Mutating a minibinder against the Spo0A C-terminal domain

The target, the sporulation initiation factor Spo0A C-terminal domain-containing protein from Eubacteriales: MDPIQECSDLHIVVERTLRRLRISGKLKGFRFLRYALTVTVKDPYRTDLITKVLYPEIAAEFSDKDTRVERAIRTAICACWDSYGRDELNKMAGYTLEKRPTNLEFIDLVAAYIRYILDR

The starting binder, a 92-residue minibinder: MDEELVKLFKKYLKEPVKPSTIEKIKKILRKLKGKNGKKFAYILAFKAKARDPEIREEAEKLRKEGKSEKEVSRRLGRAMLKVLKELLEEDQ

Modelled complex:
Amino acid sequence: MDPIQECSDLHIVVERTLRRLRISGKLKGFRFLRYALTVTVKDPYRTDLITKVLYPEIAAEFSDKDTRVERAIRTAICACWDSYGRDELNKMAGYTLEKRPTNLEFIDLVAAYIRYILDR
Amino acid sequence: MDEELVKLFKKYLKEPVKPSTIEKIKKILRKLKGKNGKKFAYILAFKAKARDPEIREEAEKLRKEGKSEKEVSRRLGRAMLKVLKELLEEDQ
């Protein structure tokens, strides 16, 4: 697949997935998650050092602070979890989650799902 | 088929993964049918690749041999599914 075409498909899938999870585009965390999922699908190792690498990377990209990035992502995940987005997240996982995932768990799960549908 | 991947996933599930997590995986697998089992295994394989340098290196080796990203991912998923099925059989 052409790298340019793959990037276009990835952006479309990431945005559709976030909307399916009931995360509003008006939430600050939406743009942070869009970025996080895009880079994690391409390079799954980005979440290994989420505090030391991923959050600072996002903070630099959007001229923000890593602690505010963490908090905004958590808020977006709570919005998903407290809505019909939870049901969609369970479908993506292939089983019912017993509790709200951490930021890392959410990003890992959703990025893995996106890679799965892109590879179908 | 991909004997090296199977070996690496068996090792991964025995050492870095907690016994309590293994029991949860088994419980989930017993409830899954058909394509949901494949999806679950595929997702676990992707997570394992993200966490385990040896699995990561094997995946990169396949890419350098000319396999597409899609084919590598499919092979990882199938190998993990095989390992997970064997894990359930060992409990019998």
């Amino acid at each position: 697949m052409d790298p340019i075409q793959e990037c276009s498909d990835l952006h479309i899938v990431v945005e559709r997935t976030l909307r399916r999870l009931r995360i509003s585009g008006k939430l600050k965390g939406f743009r942070f998650l869009r970025y996080a999922l895009t880079v994690t699908v391409k390079d799954p190792y980005r979440t290994d050092l989420i505090t030391k690498v991923l959050y600072p990377e996002i903070a630099a990209e959007f001229s923000d602070k890593d602690t505010r990035v963490e908090r905004a992502i958590r808020t977006a995940i709570c919005a998903c979890w407290d809505s019909y987005g939870r049901d969609e997240l369970n479908k993506m996982a292939g089983y019912t989650l017993e509790k709200r995932p951490t930021n890392l768990e959410f990003i890992d799960l959703v990025a893995a799902y996106i890679r799965y549908i892109l590879d179908r | 088929m991909d004997e090296e991947l199977v070996k690496l996933f068996k090792k991964y599930l025995k050492e870095p993964v907690k016994p309590s997590t293994i029991e949860k995986i088994k419980k989930i697998l017993r409830k899954l049918k058909g394509k949901n089992g494949k999806k679950f295994a595929y997702i676990l394989a992707f997570k394992a690749k993200a966490r385990d340098p040896e699995i990561r290196e094997e995946a990169e080796k396949l890419r350098k041999e000319g396999k597409s990203e899609k084919e590598v991912s499919r092979r990882l998923g199938r190998a993990m599914l095989k390992v997970l099925k064997e894990l359930l059989e060992e409990d019998q």

The site was a largely helical face of the target, taking in P44 to D48, K91 to E98 and L104 to R120. Nothing here was made or tested, and all structures and binding outcomes are predictions. Each trial mutated the best binder so far, called the parent, and was compared with it.

Trial 1. F40→Y in the binder's helix 3 was paired with R56→Y in helix 4. The starting binder could not be placed reliably on the target, so neither old residue had known contacts. Under these mutations, predicted binding was worse. The variant could not be placed either, leaving no structural explanation, and the parent stayed.

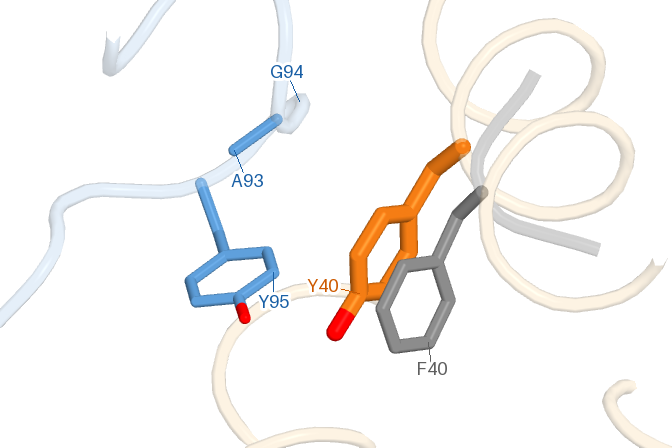
F40→Y with target A93, G94 and Y95, showing the old side chain in gray, the new one in orange and target residues in blue. Only one of the repeated predictions is pictured each time, with dashes for its possible hydrogen bonds; only those that persist from model to model count as bonds in the text.

Trial 2. G37→Q and K49→L both fell in helix 3, again with no known contacts to replace. Binding was computed for this variant, and the result was a large gain, making it the parent. A defined complex emerged, with L49 against target P44 and Y45, whose rings plausibly suited leucine better than a charged lysine. Q37 made no consistent contact but may have steadied the helix by replacing glycine, so the credit could not be divided.

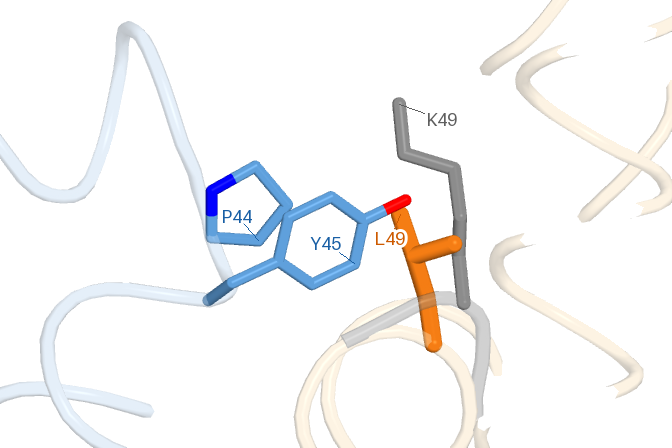
K49→L with target P44 and Y45.

Trial 3. L32→M changed a loop residue that grazed target G94, and F46→S removed a helix 3 ring lying against target P44, A111, A112 and R115. With the pair, predicted binding weakened sharply, and it was dropped. The binder no longer had a reliable position. Serine probably left too much of the ring's space empty, although the methionine may have contributed.

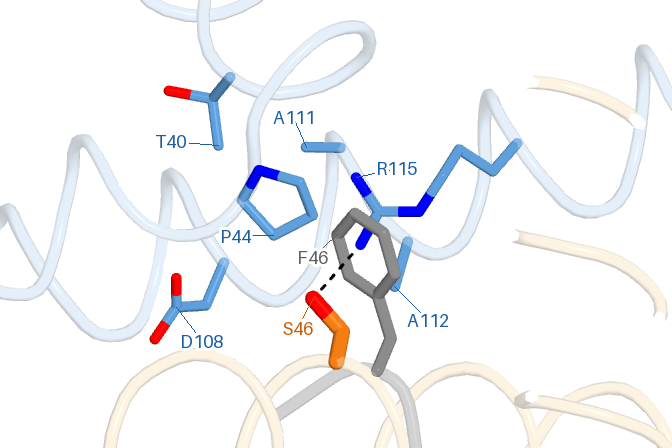
F46→S with target P44, A111, A112 and R115.

Trial 4. F46→H altered the same ring, while R51→K replaced a helix 3 arginine that hydrogen-bonded to target T47, rested on L104 and formed a salt bridge with D108. The computed outcome was much weaker binding, so the parent stayed. No dependable complex remained. Lysine keeps the charge but lacks arginine's reach and its fan of hydrogen-bond donors, a possible cause that this trial could not separate from the histidine.

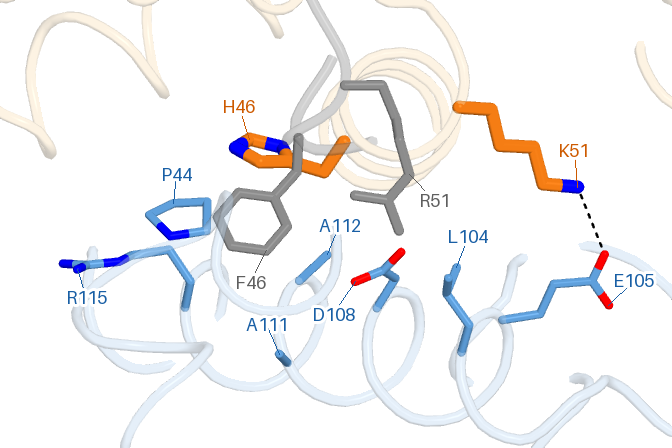
F46→H and R51→K with target P44, L104, D108, A112 and R115.

Trial 5. K39→L and A50→F both lay in helix 3. K39 had hydrogen-bonded to the backbone of target K91 and leaned on Y116, and A50 had touched target P44. The prediction was that, should both be made, recognition would deteriorate, and neither was kept. L39 met target M92, A93, Y113 and Y116, F50 reached P44 and Y45, and binder L32 picked up target Y95. The extra packing did not pay, perhaps because the backbone hydrogen bond was gone or the new ring fitted awkwardly.

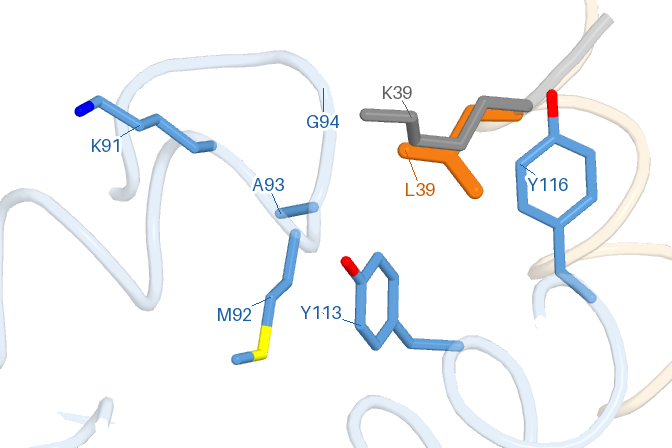
K39→L with target K91, M92, A93, Y113 and Y116.

Trial 6. K39→M replaced that lysine, and F46→M replaced the ring on target P44, A111, A112 and R115. In the model the pair seemed unfavorable to binding, and it was discarded. M39 lay on target Y113 and Y116 without the hydrogen bond, and M46 retained only A112. Binder K24 gained a salt bridge to target E98, while binder S73 lost its bond to target D119. A flexible methionine may have been a poor substitute for a flat ring, though either mutation could have been responsible.

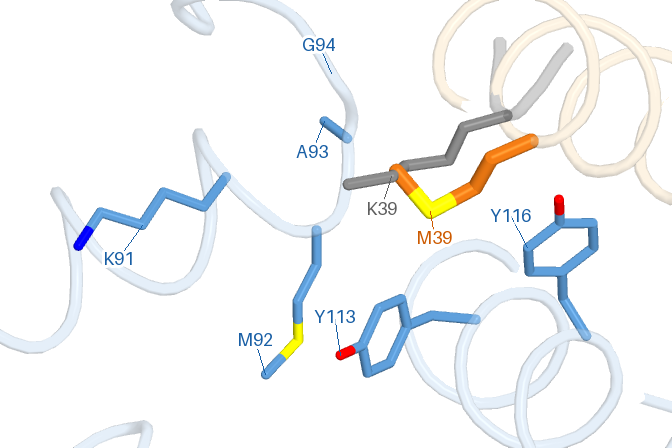
K39→M with target K91, Y113 and Y116.

Trial 7. K47→L changed a helix 3 residue with no persistent contact, and S73→N a helix 5 serine hydrogen-bonded to target R115 and D119. Under these mutations, predicted binding was better, and both were carried forward. L47 settled against target D108, while N73 packed with R115 and D119 and kept a hydrogen bond to the latter. Binder K24 paired with target E98, although binder I43 left target L109 and binder E69 lost its salt bridge to target R115. Closer packing at either mutated position could have explained the gain.

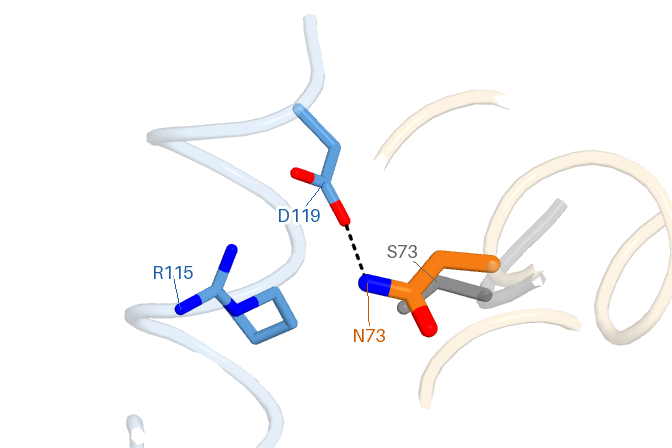
S73→N with target R115 and D119.

Trial 8. L32→K and K35→E replaced residues that only brushed the target, at G94 from the loop and at Y116 from helix 3, respectively. Modelled binding for this variant showed a gain, and it became the parent. K32 packed against target G94 and hydrogen-bonded to its backbone, and E35 hydrogen-bonded to target Y116. Both glancing contacts had become specific polar ones, a likely reason for the improvement, though neither mutation was tried alone.

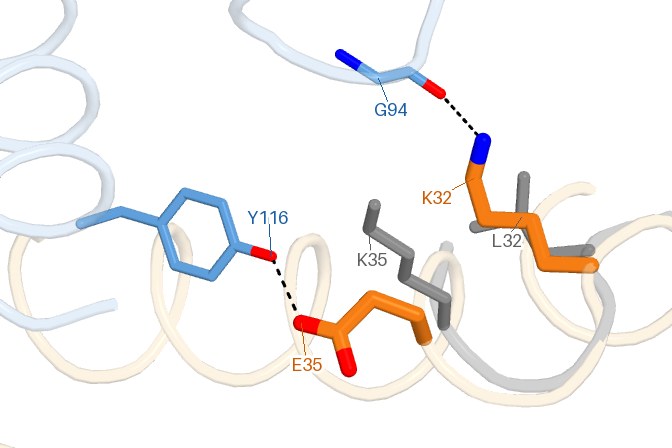
L32→K and K35→E with target G94 and Y116.

Trial 9. F46→H was made by itself, where the phenylalanine still lay on target P44, A111, A112 and R115. With histidine, predicted binding improved, and the mutation was kept. H46 hydrogen-bonded to target R115, and binder K39 gained packing on target M92. Histidine apparently offered a flat ring together with a polar partner for the arginine. This cast suspicion on R51→K in trial 4, although the parent had changed since then.

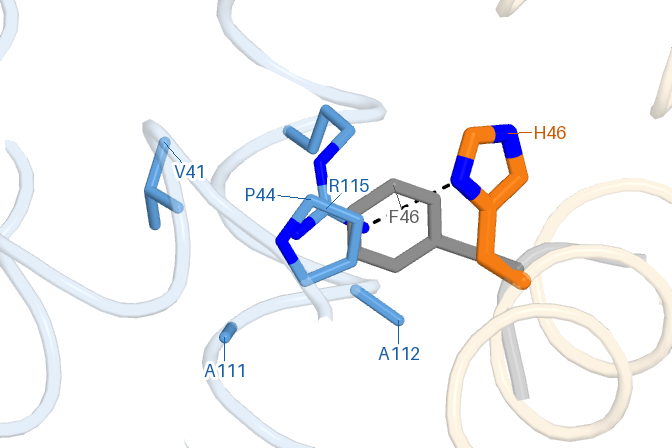
F46→H with target P44, A111, A112 and R115.

Trial 10. N73→Y replaced the asparagine that lay against target R115 and hydrogen-bonded to D119. The calculation gave far weaker binding, and asparagine stayed. Y73 still touched R115 but had no bond to D119. Binder R74 lost its bond to the D119 backbone, binder H46 traded its R115 bond for packing on R115 and A112, and binder K39 left target M92. A new bond from binder R63 to target Y45 did not compensate. The bulky ring probably disturbed the polar network around it.

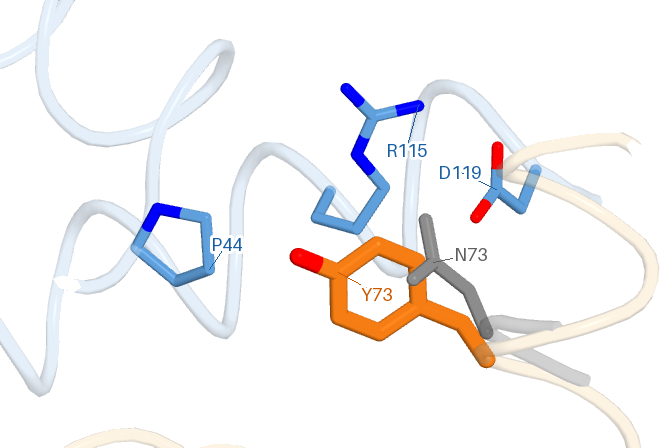
N73→Y with target P44, R115 and D119.

Trial 11. K39→H changed the lysine bonded to the target K91 backbone and lying along M92, Y113 and Y116, while A59→V changed a helix 4 residue that skimmed target Y45. Should both be made, recognition was expected to deteriorate greatly, so the parent stayed. H39 kept the packing but bonded to the M92 backbone instead, and V59 made no lasting contact. Binder L87 and L88 reached target Y95, whereas binder K32, H46 and L49 lost interactions with target G94, R115 and P44, respectively. Such scattered changes suggested a shift of the whole binder, which neither mutation could be singled out as causing.

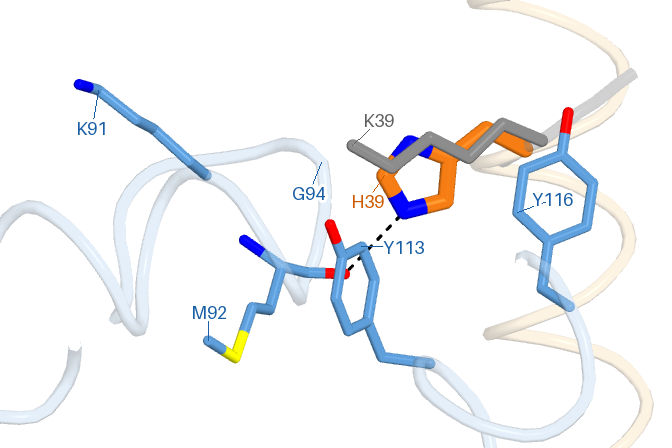
K39→H with target K91, M92, Y113 and Y116.

Trial 12. L49→E replaced the leucine on target P44 and Y45, and K70→R a helix 5 lysine resting on target D119. The pair appeared strongly unfavorable to predicted binding and was dropped. The binder could no longer be positioned with confidence. A carboxylate against the two rings was the likelier culprit, since K70→R conserved charge, but that remained an inference.

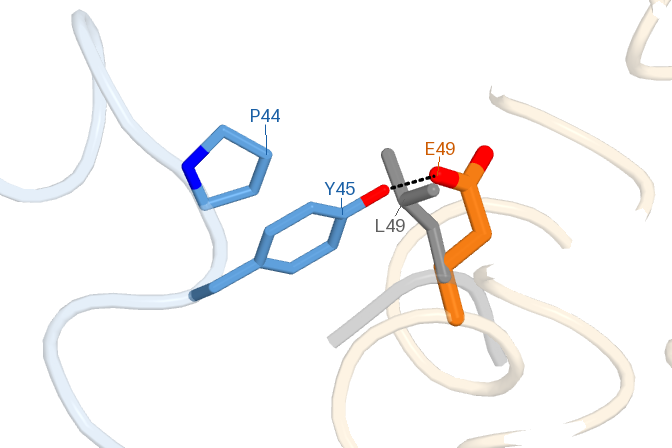
L49→E with target P44 and Y45.

Trial 13. K39→M was made alone, replacing the lysine that reached the target K91 backbone, M92, Y113 and Y116. Under this mutation, predicted binding was essentially unaffected, and the parent was retained. M39 held only the tyrosines, and binder R51 slipped off target L104. The lysine's hydrogen bond thus seemed dispensable when a long, flexible chain preserved the tyrosine packing. That pointed toward F46→M in trial 6, albeit in another parent, and made the lost bond a weaker explanation for trial 5.

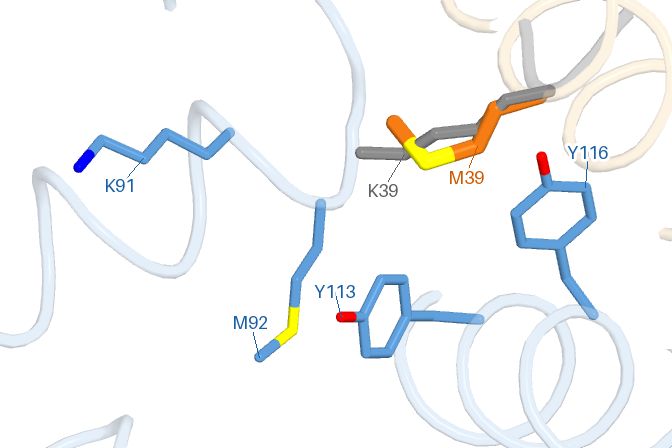
K39→M with target K91, M92, Y113 and Y116.

Trial 14. L47→H replaced the leucine that by then sat against target D108 and L109. When binding was computed for this variant, the result was a large loss, and leucine stayed. No trustworthy complex was obtained. A rigid, polar ring presumably fitted this spot less well than an aliphatic chain.

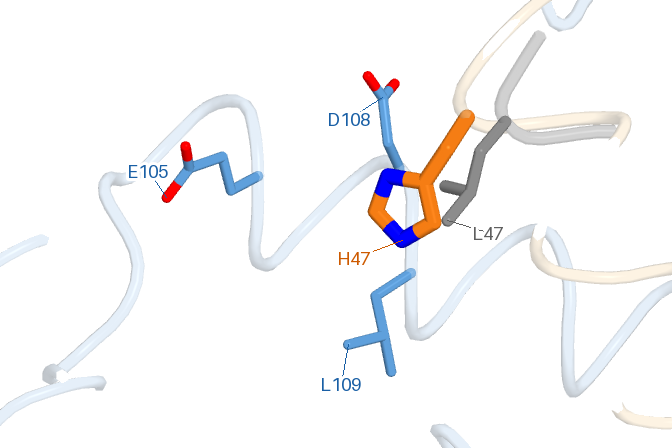
L47→H with target E105, D108 and L109.

Trial 15. K39→P removed the side chain spanning target K91, M92, Y113 and Y116, and N73→A removed the amide beside target R115 and D119. With both, predicted binding weakened drastically, and they were discarded. The binder's placement became uncertain. Proline may have distorted helix 3, and alanine could not hydrogen-bond to D119 through its side chain, so either might have sufficed.

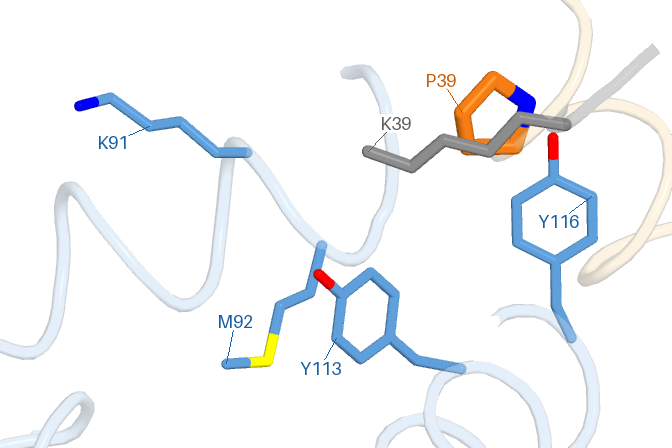
K39→P with target K91, M92, Y113 and Y116.

Trial 16. L49→A shortened the side chain covering target P44 and Y45. The computed result was weaker binding, and leucine was retained. A49 only grazed Y45, and binder R51 lost its interactions with target T47, D48 and L104. As a lone mutation, this supported a role for nonpolar bulk at position 49, which may also have held R51 in register.

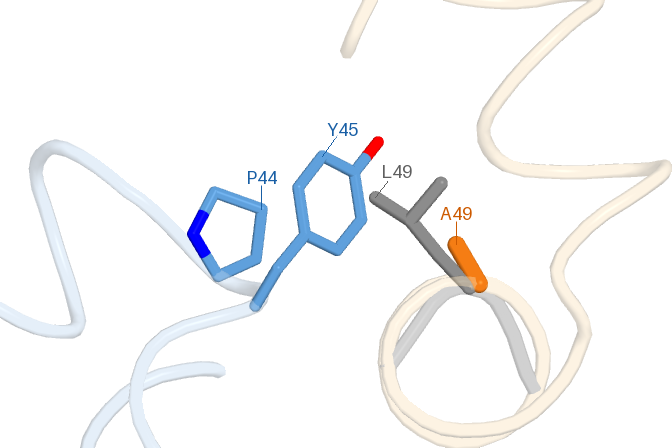
L49→A with target P44 and Y45.

Trial 17. K32→L replaced the lysine packed on target G94 and bonded to its backbone, and K70→W replaced the lysine on target D119. The model indicated that, should both be made, recognition would deteriorate severely, so the parent stayed. L32 made only slight contact with G94, while W70 touched target P3 and D119. Binder I43, H46 and A50 gained packing on target A93, R115 and P44, respectively, but binder K39 left target M92, and both K39 and I43 left target Y113. The lost hydrogen bond and the bulky indole were both plausible causes.

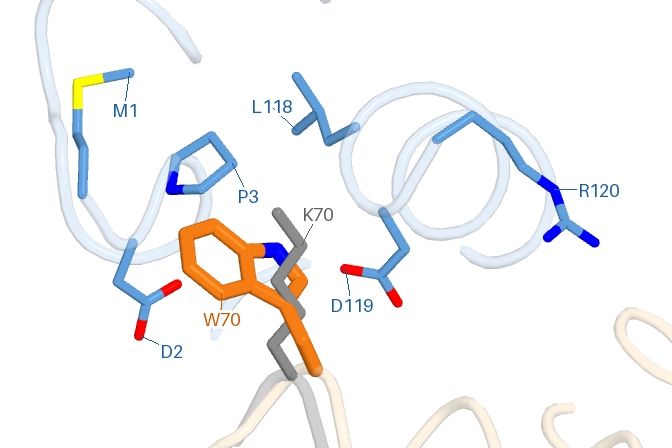
K70→W with target P3, L118, D119 and R120.

The best design was the one from trial 9, carrying L32→K, K35→E, G37→Q, F46→H, K47→L, K49→L and S73→N. It had a confidently modelled interface and was predicted to bind far better than the starting binder.

Its sequence: MDEELVKLFKKYLKEPVKPSTIEKIKKILRKKKGENQKKFAYILAHLALARDPEIREEAEKLRKEGKSEKEVNRRLGRAMLKVLKELLEEDQ

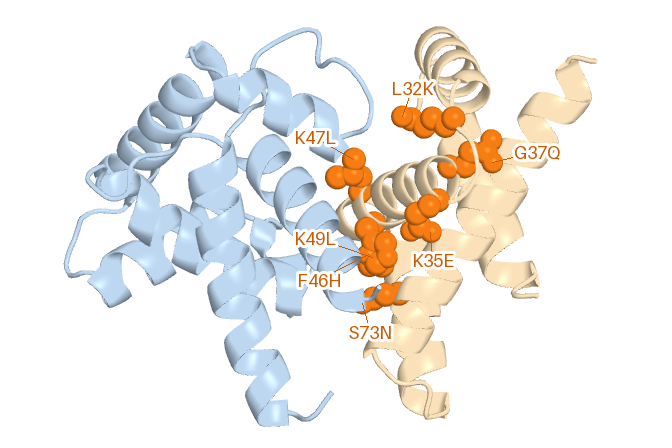
The whole final complex, with the target in pale blue, the binder in pale orange and side chains that differ from the start as orange spheres.

The predictions favor a binder whose helix 3 carries the interface. They favor leucine at binder position 49 against target P44 and Y45, leucine at 47 against target D108 and L109, and histidine at 46 to bond with target R115. Position 39 appears to need a long, flexible chain, lysine or methionine, along target Y113 and Y116. Arginine seems preferable at 51, where it meets target T47, D48, L104 and D108. Binder Y42 and I43, never mutated, cover the target helix between A112 and D119.

Around that core, the predictions favor polar partners: a compact asparagine at binder 73, alongside K70 and R74, for target D119, and, judged only as a pair, binder K32 and E35 for target G94 and Y116. They argue against alanine at binder 49, histidine at 47 and tyrosine at 73. On the less certain evidence of paired mutations, they also disfavor charge at 49, serine or methionine at 46, proline or histidine at 39 and tryptophan at 70. Added nonpolar contact alone was no guarantee of better predicted binding.